# A nanobody against bacterial glutaredoxin

The target is bacterial glutaredoxin: MAKVVIYTVDYCPYCNKAKKLLKEKCIEFEDHDITANETEGRKQLGEMLGIEGRVSVPQIIINGKHIGGYTDLKALDESGKLDELFNSPTN

The starting nanobody, numbered sequentially along its chain, is: EVQLVESGGGLVQTGDSLRLSCAASGSTDGTYAMAWFRQAPGKQRELVARVYLNGRIDYADFAKVRFTISRDTAKQTVYLQMSSLRPEDTAVYYCAVKELFSEYWGQGTQVTVSS

Structure prediction before any mutation:
């Protein structure tokens, strides 16, 4: 089964859009809200993901694979590939 | 909390190959970067190779030609294929995992390369 992890800050409109999309598709996700330590959180997120420079939110990971941000999640959904991930076991 | 178990070390001869493995377990969502470090006696621990979540890989200069890092995300396992081993590669090899705000280390596996 696929697992969704998302990194967010609480005031971010695209973070809220990403969570809304997942909820509408009945997809469970783990939300890591970094608002309380945002500057260091964005730095550490870049070091984990392999991103240099500015690290945006949200950052979305499915089955340990880095998907990107909201626009990437939306594109995955619009192509039907998001539904495919949750209809098949990971191999 | 993430637990790391390295394996595959041992005593080999110059020119031999070894494959190290590191399995990650415990309370993790599979969201982390993984790396191999090594520490020879009396020296500082140094990076060998790192694989990031986005697929980017960094190698230390000494490792670029002879070593290959890879990850099996489904098994939460990282590998280090070491080829053309030399006596100067003798060290304890450590697996490390970077999550957000946390870094975890294995106990290490000894690699000894004889002449």
């Amino acid at each position: 089964m696929a697992k969704v992890v998302i990194y967010t800050v609480d005031y971010c409109p695209y973070c809220n859009k990403a969570k809304k999309l997942l909820k509408e598709k009945c997809i469970e996700f783990e939300d890591h809200d970094i608002t309380a330590n945002e500057t260091e959180g964005r730095k550490q997120l870049g070091e984990m993901l392999g991103i240099e420079g500015r690290v945006s939110v949200p950052q979305i990971i499915i089955n340990g694979k880095h998907i990107g941000g909201y626009t990437d999640l939306k594109a995955l959904d619009e192509s039907g590939k998001l539904d495919e991930l949750f209809n098949s076991p990971t191999n | 909390e993430v637990q790391l178990v390295e394996s595959g070390g041992g005593l080999v001869q110059t020119g031999d190959s070894l494959r190290l493995s590191c399995a990650a377990s415990g309370s993790t969502d599979g969201t982390y970067a993984m790396a191999w470090f090594r520490q020879a006696p009396g020296k500082q621990r140094e990076l060998v190779a790192r694989v990031y979540l986005n697929g980017r890989i960094d190698y230390a200069d000494f490792a670029k030609v002879r070593f290959t890092i890879s990850r099996d995300t489904a098994k939460q396992t990282v590998y280090l294929q070491m080829s053309s081993l030399r006596p100067e590669d003798t060290a304890v090899y450590y697996c490390a995992v970077k999550e957000l705000f946390s870094e975890y280390w294995g106990q290490g596996t000894q690699v000894t390369v004889s002449s």

Every structure and outcome here is a computed prediction, not a laboratory measurement.

## The binder loops and the target helix

What happens when the starting binder takes Thr31Ala, Leu53Ile and Glu99Met? The predicted effect is negative, and the variant has no reliable placement on the target. Beforehand, Thr31 rests on target Ile61, Glu99 only grazes the surface, and Leu53 lies against target Met48, Leu49 and Ile61. Isoleucine branches closer to the backbone and may fit that hydrophobic patch poorly, but no substitution is isolated.

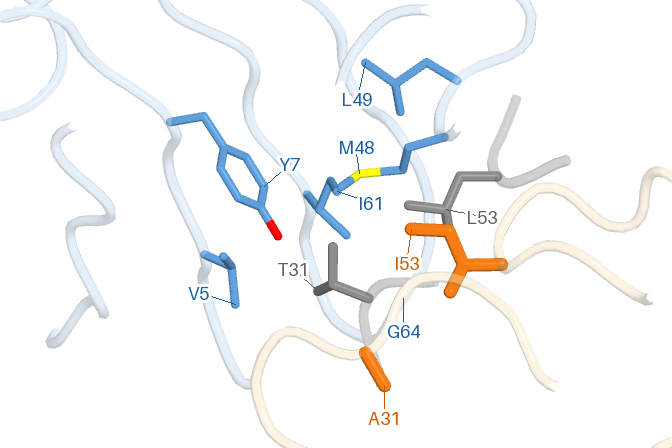
Leu53Ile and Thr31Ala near target Met48, Leu49 and Ile61, with old side chains gray, new ones orange and target residues blue. The close-ups each come from a single predicted structure, whose polar contacts are dashed; a bond that most other predictions lack is treated as absent in the text.

How do Tyr52Ile, Asn54His and Lys98Asn fare together? Their predicted effect is strongly negative. In the starting design, Tyr52 covers target Glu47, Leu49 and Gly50, Asn54 hydrogen-bonds to the backbone of the latter two, and Lys98 bonds to target Gln44. Disturbing so much at once may be why the complex becomes uncertain.

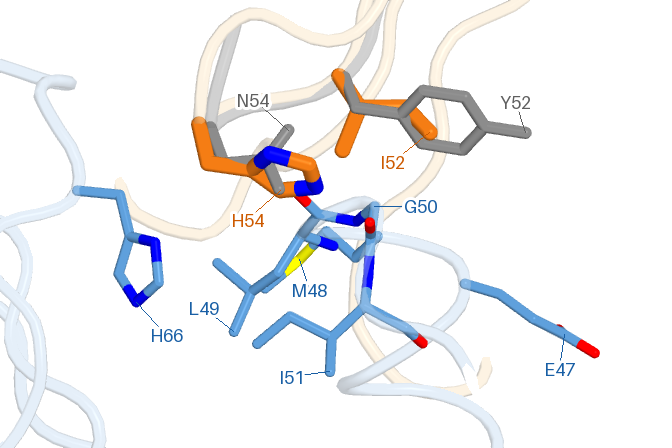
Asn54His and Tyr52Ile, laid onto the earlier pose beside target Glu47, Leu49 and Gly50.

What follows from Arg56Leu with Lys98Met? The prediction turns sharply negative, with no dependable pose. Arg56 normally forms a salt bridge with target Glu52 and a hydrogen bond to the backbone of target Gly50, while Lys98 bonds to target Gln44. Hydrophobic side chains cannot supply these polar links, a plausible reason for the loss.

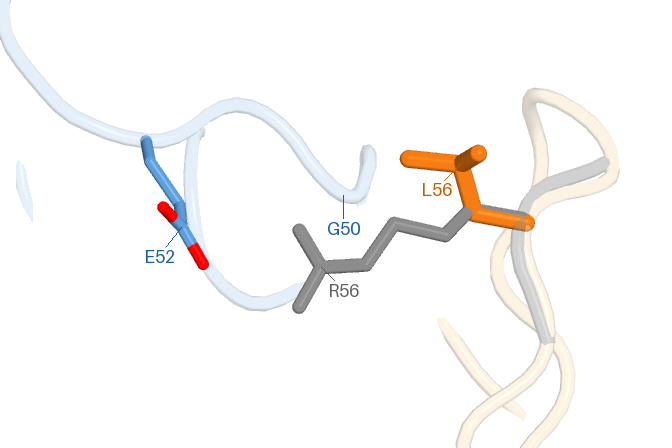
Arg56Leu, laid onto the earlier pose beside target Gly50 and Glu52.

## CDR3 and the surface around target Tyr7

What do Tyr32Phe, Leu53Asp and Leu100Trp do? They have a large negative predicted effect and leave the binder's position unresolved. Tyr32 has little contact to lose. Aspartate, however, would bring charge to the hydrophobic patch under Leu53, and tryptophan may crowd the place Leu100 fills against target Tyr7, Gln44 and Leu45.

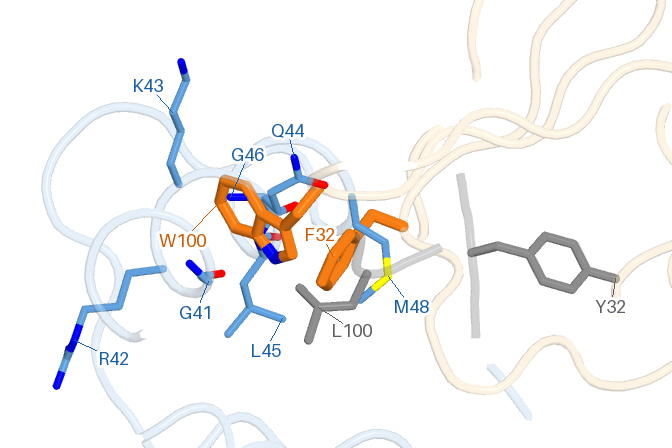
Leu100Trp and Tyr32Phe, overlaid on the earlier pose near target Gln44, Leu45 and Met48.

And Leu100Gln alone? This single substitution is strongly negative in the prediction, and no convincing complex emerges. Glutamine is roughly leucine's size but ends in a polar amide, which suggests that the surface at target Tyr7 and Leu45 needs a nonpolar partner.

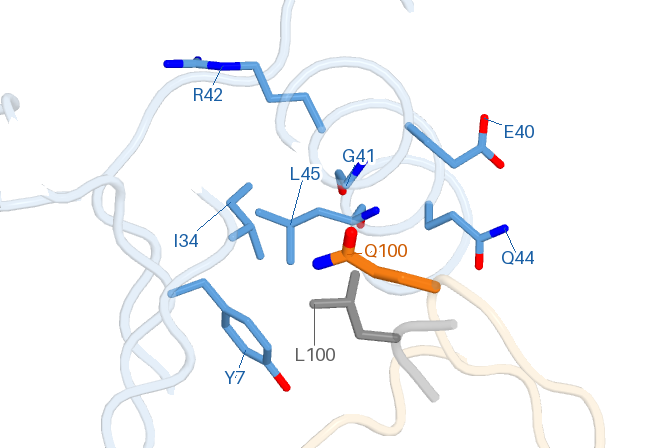
Leu100Gln, overlaid on the earlier pose near target Tyr7, Gln44 and Leu45.

## CDR1 and the target strands

How does the binder respond to Asp29Ser and Glu99Gln? The predicted effect is positive, and this variant becomes the working design. Asp29 touches target Lys3 and Val5 and bonds to target His32, but sits near the like charge of target Glu30. Ser29 keeps only the Lys3 contact, while position 99 stays peripheral. Relief of charge repulsion may outweigh the lost contacts, though either substitution could contribute.

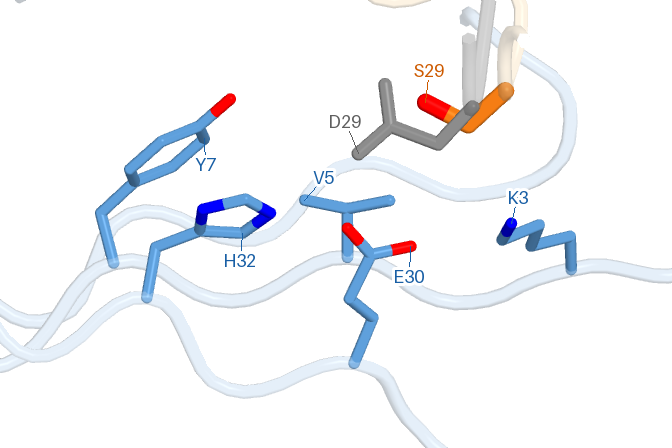
Asp29Ser beside target Lys3, Val5, Glu30 and His32.

What comes of Thr31Met, Leu100Thr and Phe101His? A strongly negative effect is predicted, without a trustworthy pose. In the working design, Thr31 nestles among target Val5, Tyr7, Met48 and Ile61, Leu100 meets target Tyr7 and Leu45, and Phe101 lies along target Asn37, Glu40, Gly41 and Gln44. Crowding at 31 and added polarity in CDR3 are both possible causes.

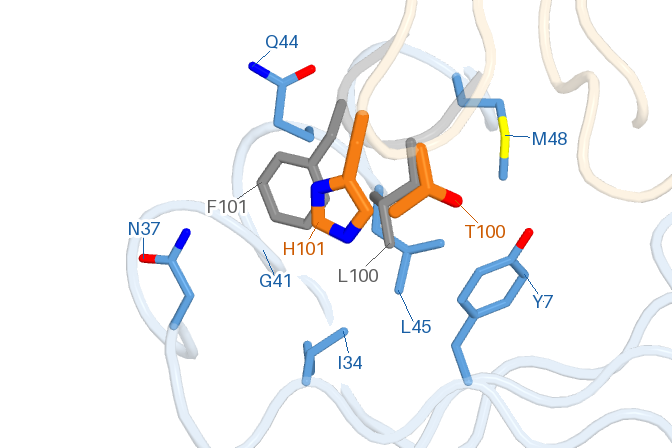
Leu100Thr and Phe101His, placed on the earlier pose near target Tyr7, Asn37 and Gln44.

Where do Gly30Thr, Thr31Leu and Leu53Thr lead? The predicted effect is negative. The binder shifts: Thr30 reaches target Val5 and binder Tyr32 engages target Glu47, but positions 31 and 53 lose steady contact with the hydrophobic patch, and binder Tyr52 leaves target Leu49 and Gly50. The new contacts apparently do not repay those losses.

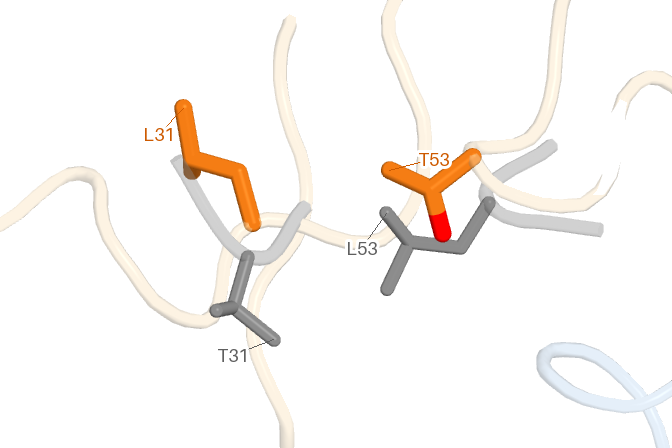
Leu53Thr and Thr31Leu, with the old binder laid onto the new pose and no target residue near enough to draw.

What does Thr31Ala do by itself? Its predicted effect is positive, and it joins the working design. Alanine gives up target Val5 and Ile61, keeps Tyr7 and Met48, and adds Leu49, while its backbone hydrogen-bonds to Tyr7. The smaller side chain probably lets the loop settle closer. The earlier setback involving Thr31Ala thus more likely reflects Leu53Ile or Glu99Met.

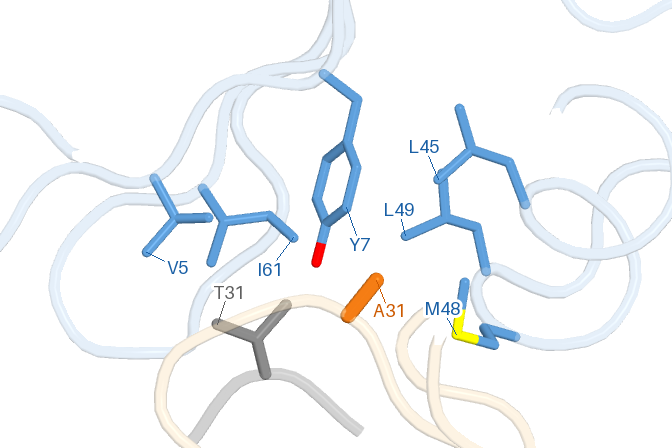
Thr31Ala among target Val5, Tyr7, Met48, Leu49 and Ile61.

## CDR2 and CDR3 along the helix

What is the result of Ser29Asp with Phe101Leu? The predicted effect is large and negative, and the pose becomes uncertain. Ser29, now hydrogen-bonded to target Lys3, reverts to an acid, and position 101 loses the ring that spans target Asn37 to Gln44. Since the starting design docks with Asp29, losing the ring is the likelier cause of the disruption.

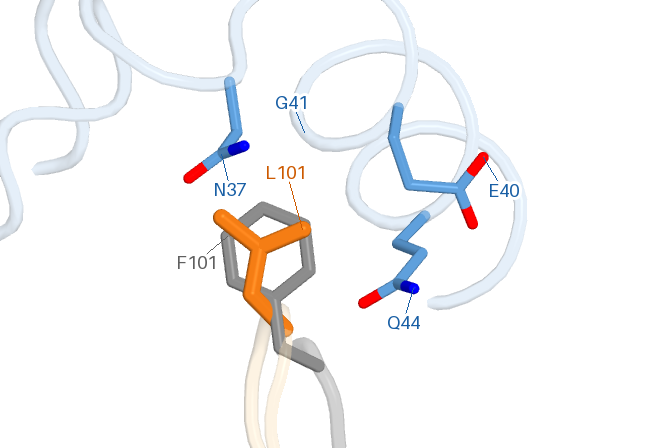
Phe101Leu beside target Asn37, Glu40, Gly41 and Gln44.

How does Leu100Gln fare in this working design? Again the prediction is strongly negative, with no settled placement. Leu100 here lies against target Tyr7 and Met48. The same result in two backgrounds strengthens the inference that this position needs a hydrophobic side chain.

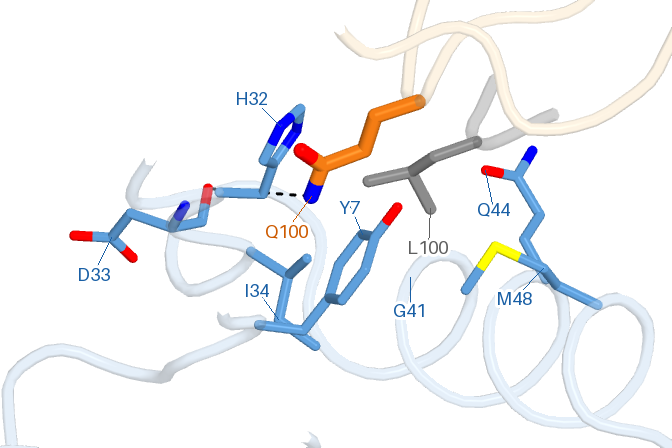
Leu100Gln near target Tyr7, Ile34 and Met48.

What about Ala31Thr with Tyr52His? The pair has a strongly negative predicted effect and cannot be placed reliably. Restoring threonine may undo the backbone bond to target Tyr7, yet earlier designs dock with Thr31. That points to histidine as a poor replacement for Tyr52 against target Glu47, Leu49 and Gly50.

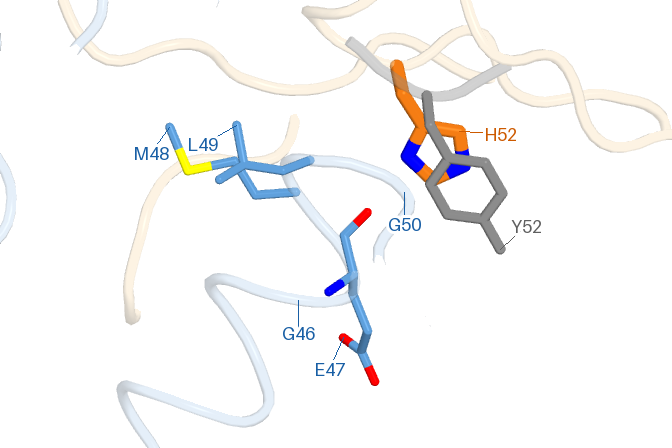
Tyr52His beside target Glu47, Leu49 and Gly50.

What happens with Tyr32Met, Tyr52Ser and Phe101Tyr? The predicted effect is positive, and all three enter the working design. Ser52 covers less surface than tyrosine but hydrogen-bonds to the backbone of target Glu47 and still touches target Leu49. Tyr101 keeps a ring on target Gly41 and Gln44 and adds a bond to the backbone of target Asn37. Position 32 still only brushes target Met48. Credit cannot be assigned to any one substitution.

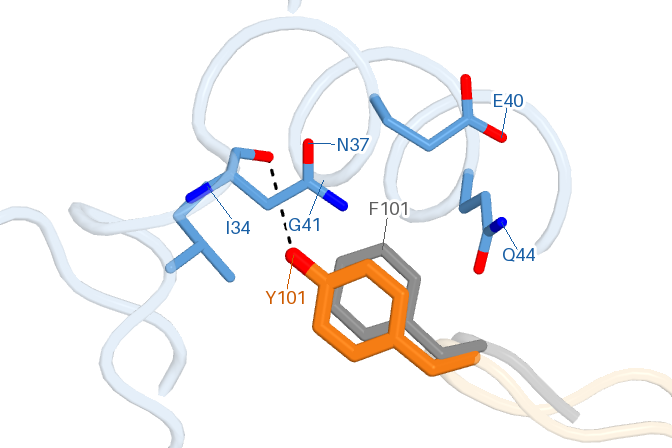
Phe101Tyr beside target Asn37, Gly41 and Gln44.

How do Ala31Asp and Ser52Pro affect the design? They are strongly negative in the prediction. Asp31 bonds to target Tyr7 but puts a charge against hydrophobic target Val5 and Met48. Pro52 loses serine's hydrogen bond, and binder Arg56 loses its salt bridge with target Glu52. Buried charge and a distorted CDR2 are both plausible explanations.

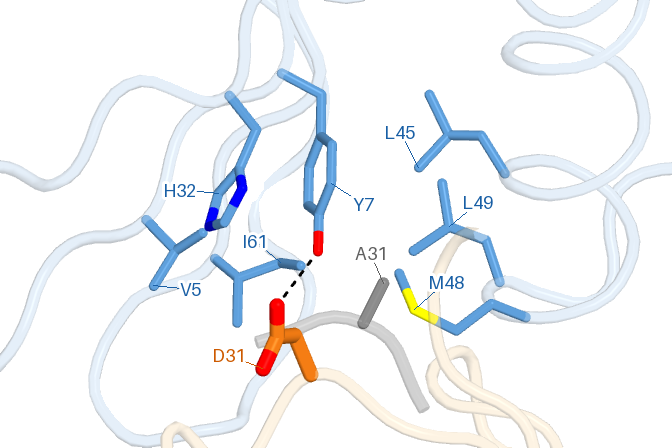
Ala31Asp among target Val5, Tyr7 and Met48.

## The rim around target Glu47 and Met48

What do Met32Asn and Ala33Phe bring? The predicted effect is about neutral, so the working design stays. Position 32 remains marginal, while Phe33 turns a glancing contact with target Glu47 and Met48 into full packing. Binder Ser52 and Asn54 each lose a bond to the target backbone, which may cancel that gain.

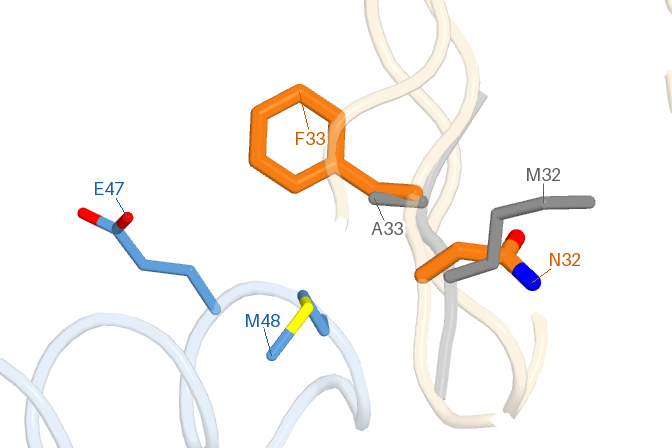
Ala33Phe and Met32Asn beside target Glu47 and Met48.

What if Met32Asn comes with Glu103Ser? The prediction is essentially unchanged, and neither is kept. Position 32 just skims target Met48 and position 103 has no lasting contact, before or after, so both appear to contribute little. The hydrogen bond from binder Ser52 moves from target Glu47 to Leu49.

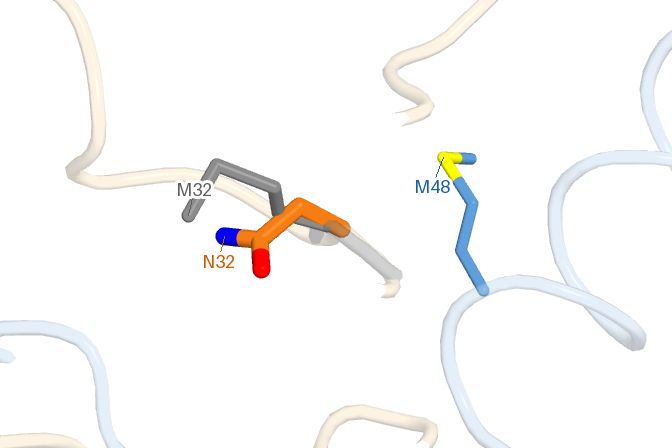
Met32Asn beside target Met48.

How do Met32Asn, Tyr101Phe and Glu103Ser compare with the working design? Their predicted effect is roughly neutral, and they are not carried forward. Phe101 lacks the hydrogen bond to target Asn37 but lies along the same stretch of helix. Only that substitution separates this variant from the previous one, so the ring seems to matter more than its hydroxyl.

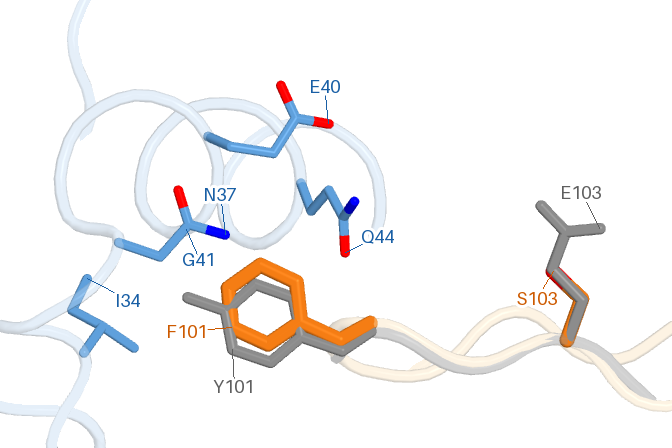
Tyr101Phe and Glu103Ser, with target Asn37, Glu40, Gly41 and Gln44.

What results from Ala33Phe with Asn54Ser? A negative effect is predicted. Phe33 again meets target Glu47 and Met48, and binder Ser52 loses its bond to Glu47. Ser54 still hydrogen-bonds to target Leu49 but lacks asparagine's packing and backbone-to-backbone bond there. Since Phe33 is tolerated in another variant, Asn54Ser is the likelier cause.

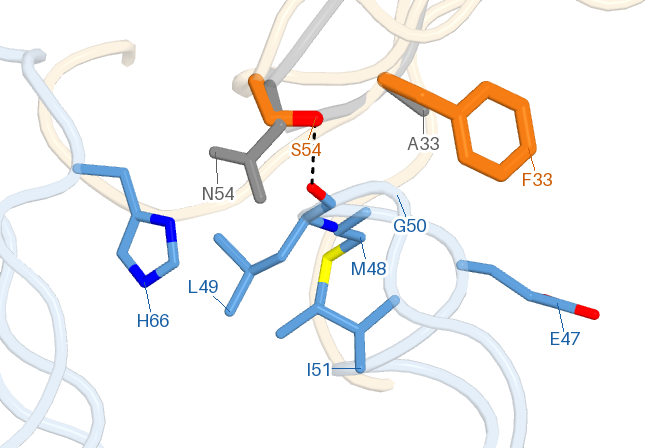
Asn54Ser and Ala33Phe near target Glu47, Met48 and Leu49.

## The whole interface

The best design carries Asp29Ser, Thr31Ala, Tyr32Met, Tyr52Ser, Glu99Gln and Phe101Tyr. Their combined predicted effect relative to the start is strongly positive, and the interface is modelled with confidence.

Its sequence is: EVQLVESGGGLVQTGDSLRLSCAASGSTSGAMAMAWFRQAPGKQRELVARVSLNGRIDYADFAKVRFTISRDTAKQTVYLQMSSLRPEDTAVYYCAVKQLYSEYWGQGTQVTVSS

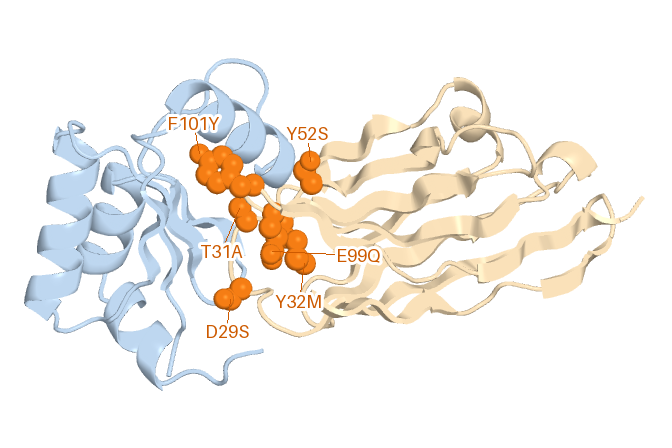
The final complex, with the target pale blue, the binder pale orange and side chains that differ from the start as orange spheres.

What does this target want from a binder? The predictions favor nonpolar cover for target Tyr7, Met48, Leu49 and Ile61, supplied by a small alanine at binder position 31 and leucines at 53 and 100. They also favor phenylalanine or tyrosine at 101 against the target helix.

Around that core, the favored binder has an uncharged Ser29, Ser52 and Asn54 bonding to the target backbone, Arg56 pairing with target Glu52, and Lys98 bonding to target Gln44, although these positions are tested only in combinations. Binder positions 32, 33 and 103 appear more tolerant.

The predictions argue most clearly against glutamine at 100. They also disfavor variants that put charge or bulk at 31, replace Leu53, place histidine at 52 or 101, swap the ring at 101 for leucine, or strip away the polar links at 54, 56 and 98.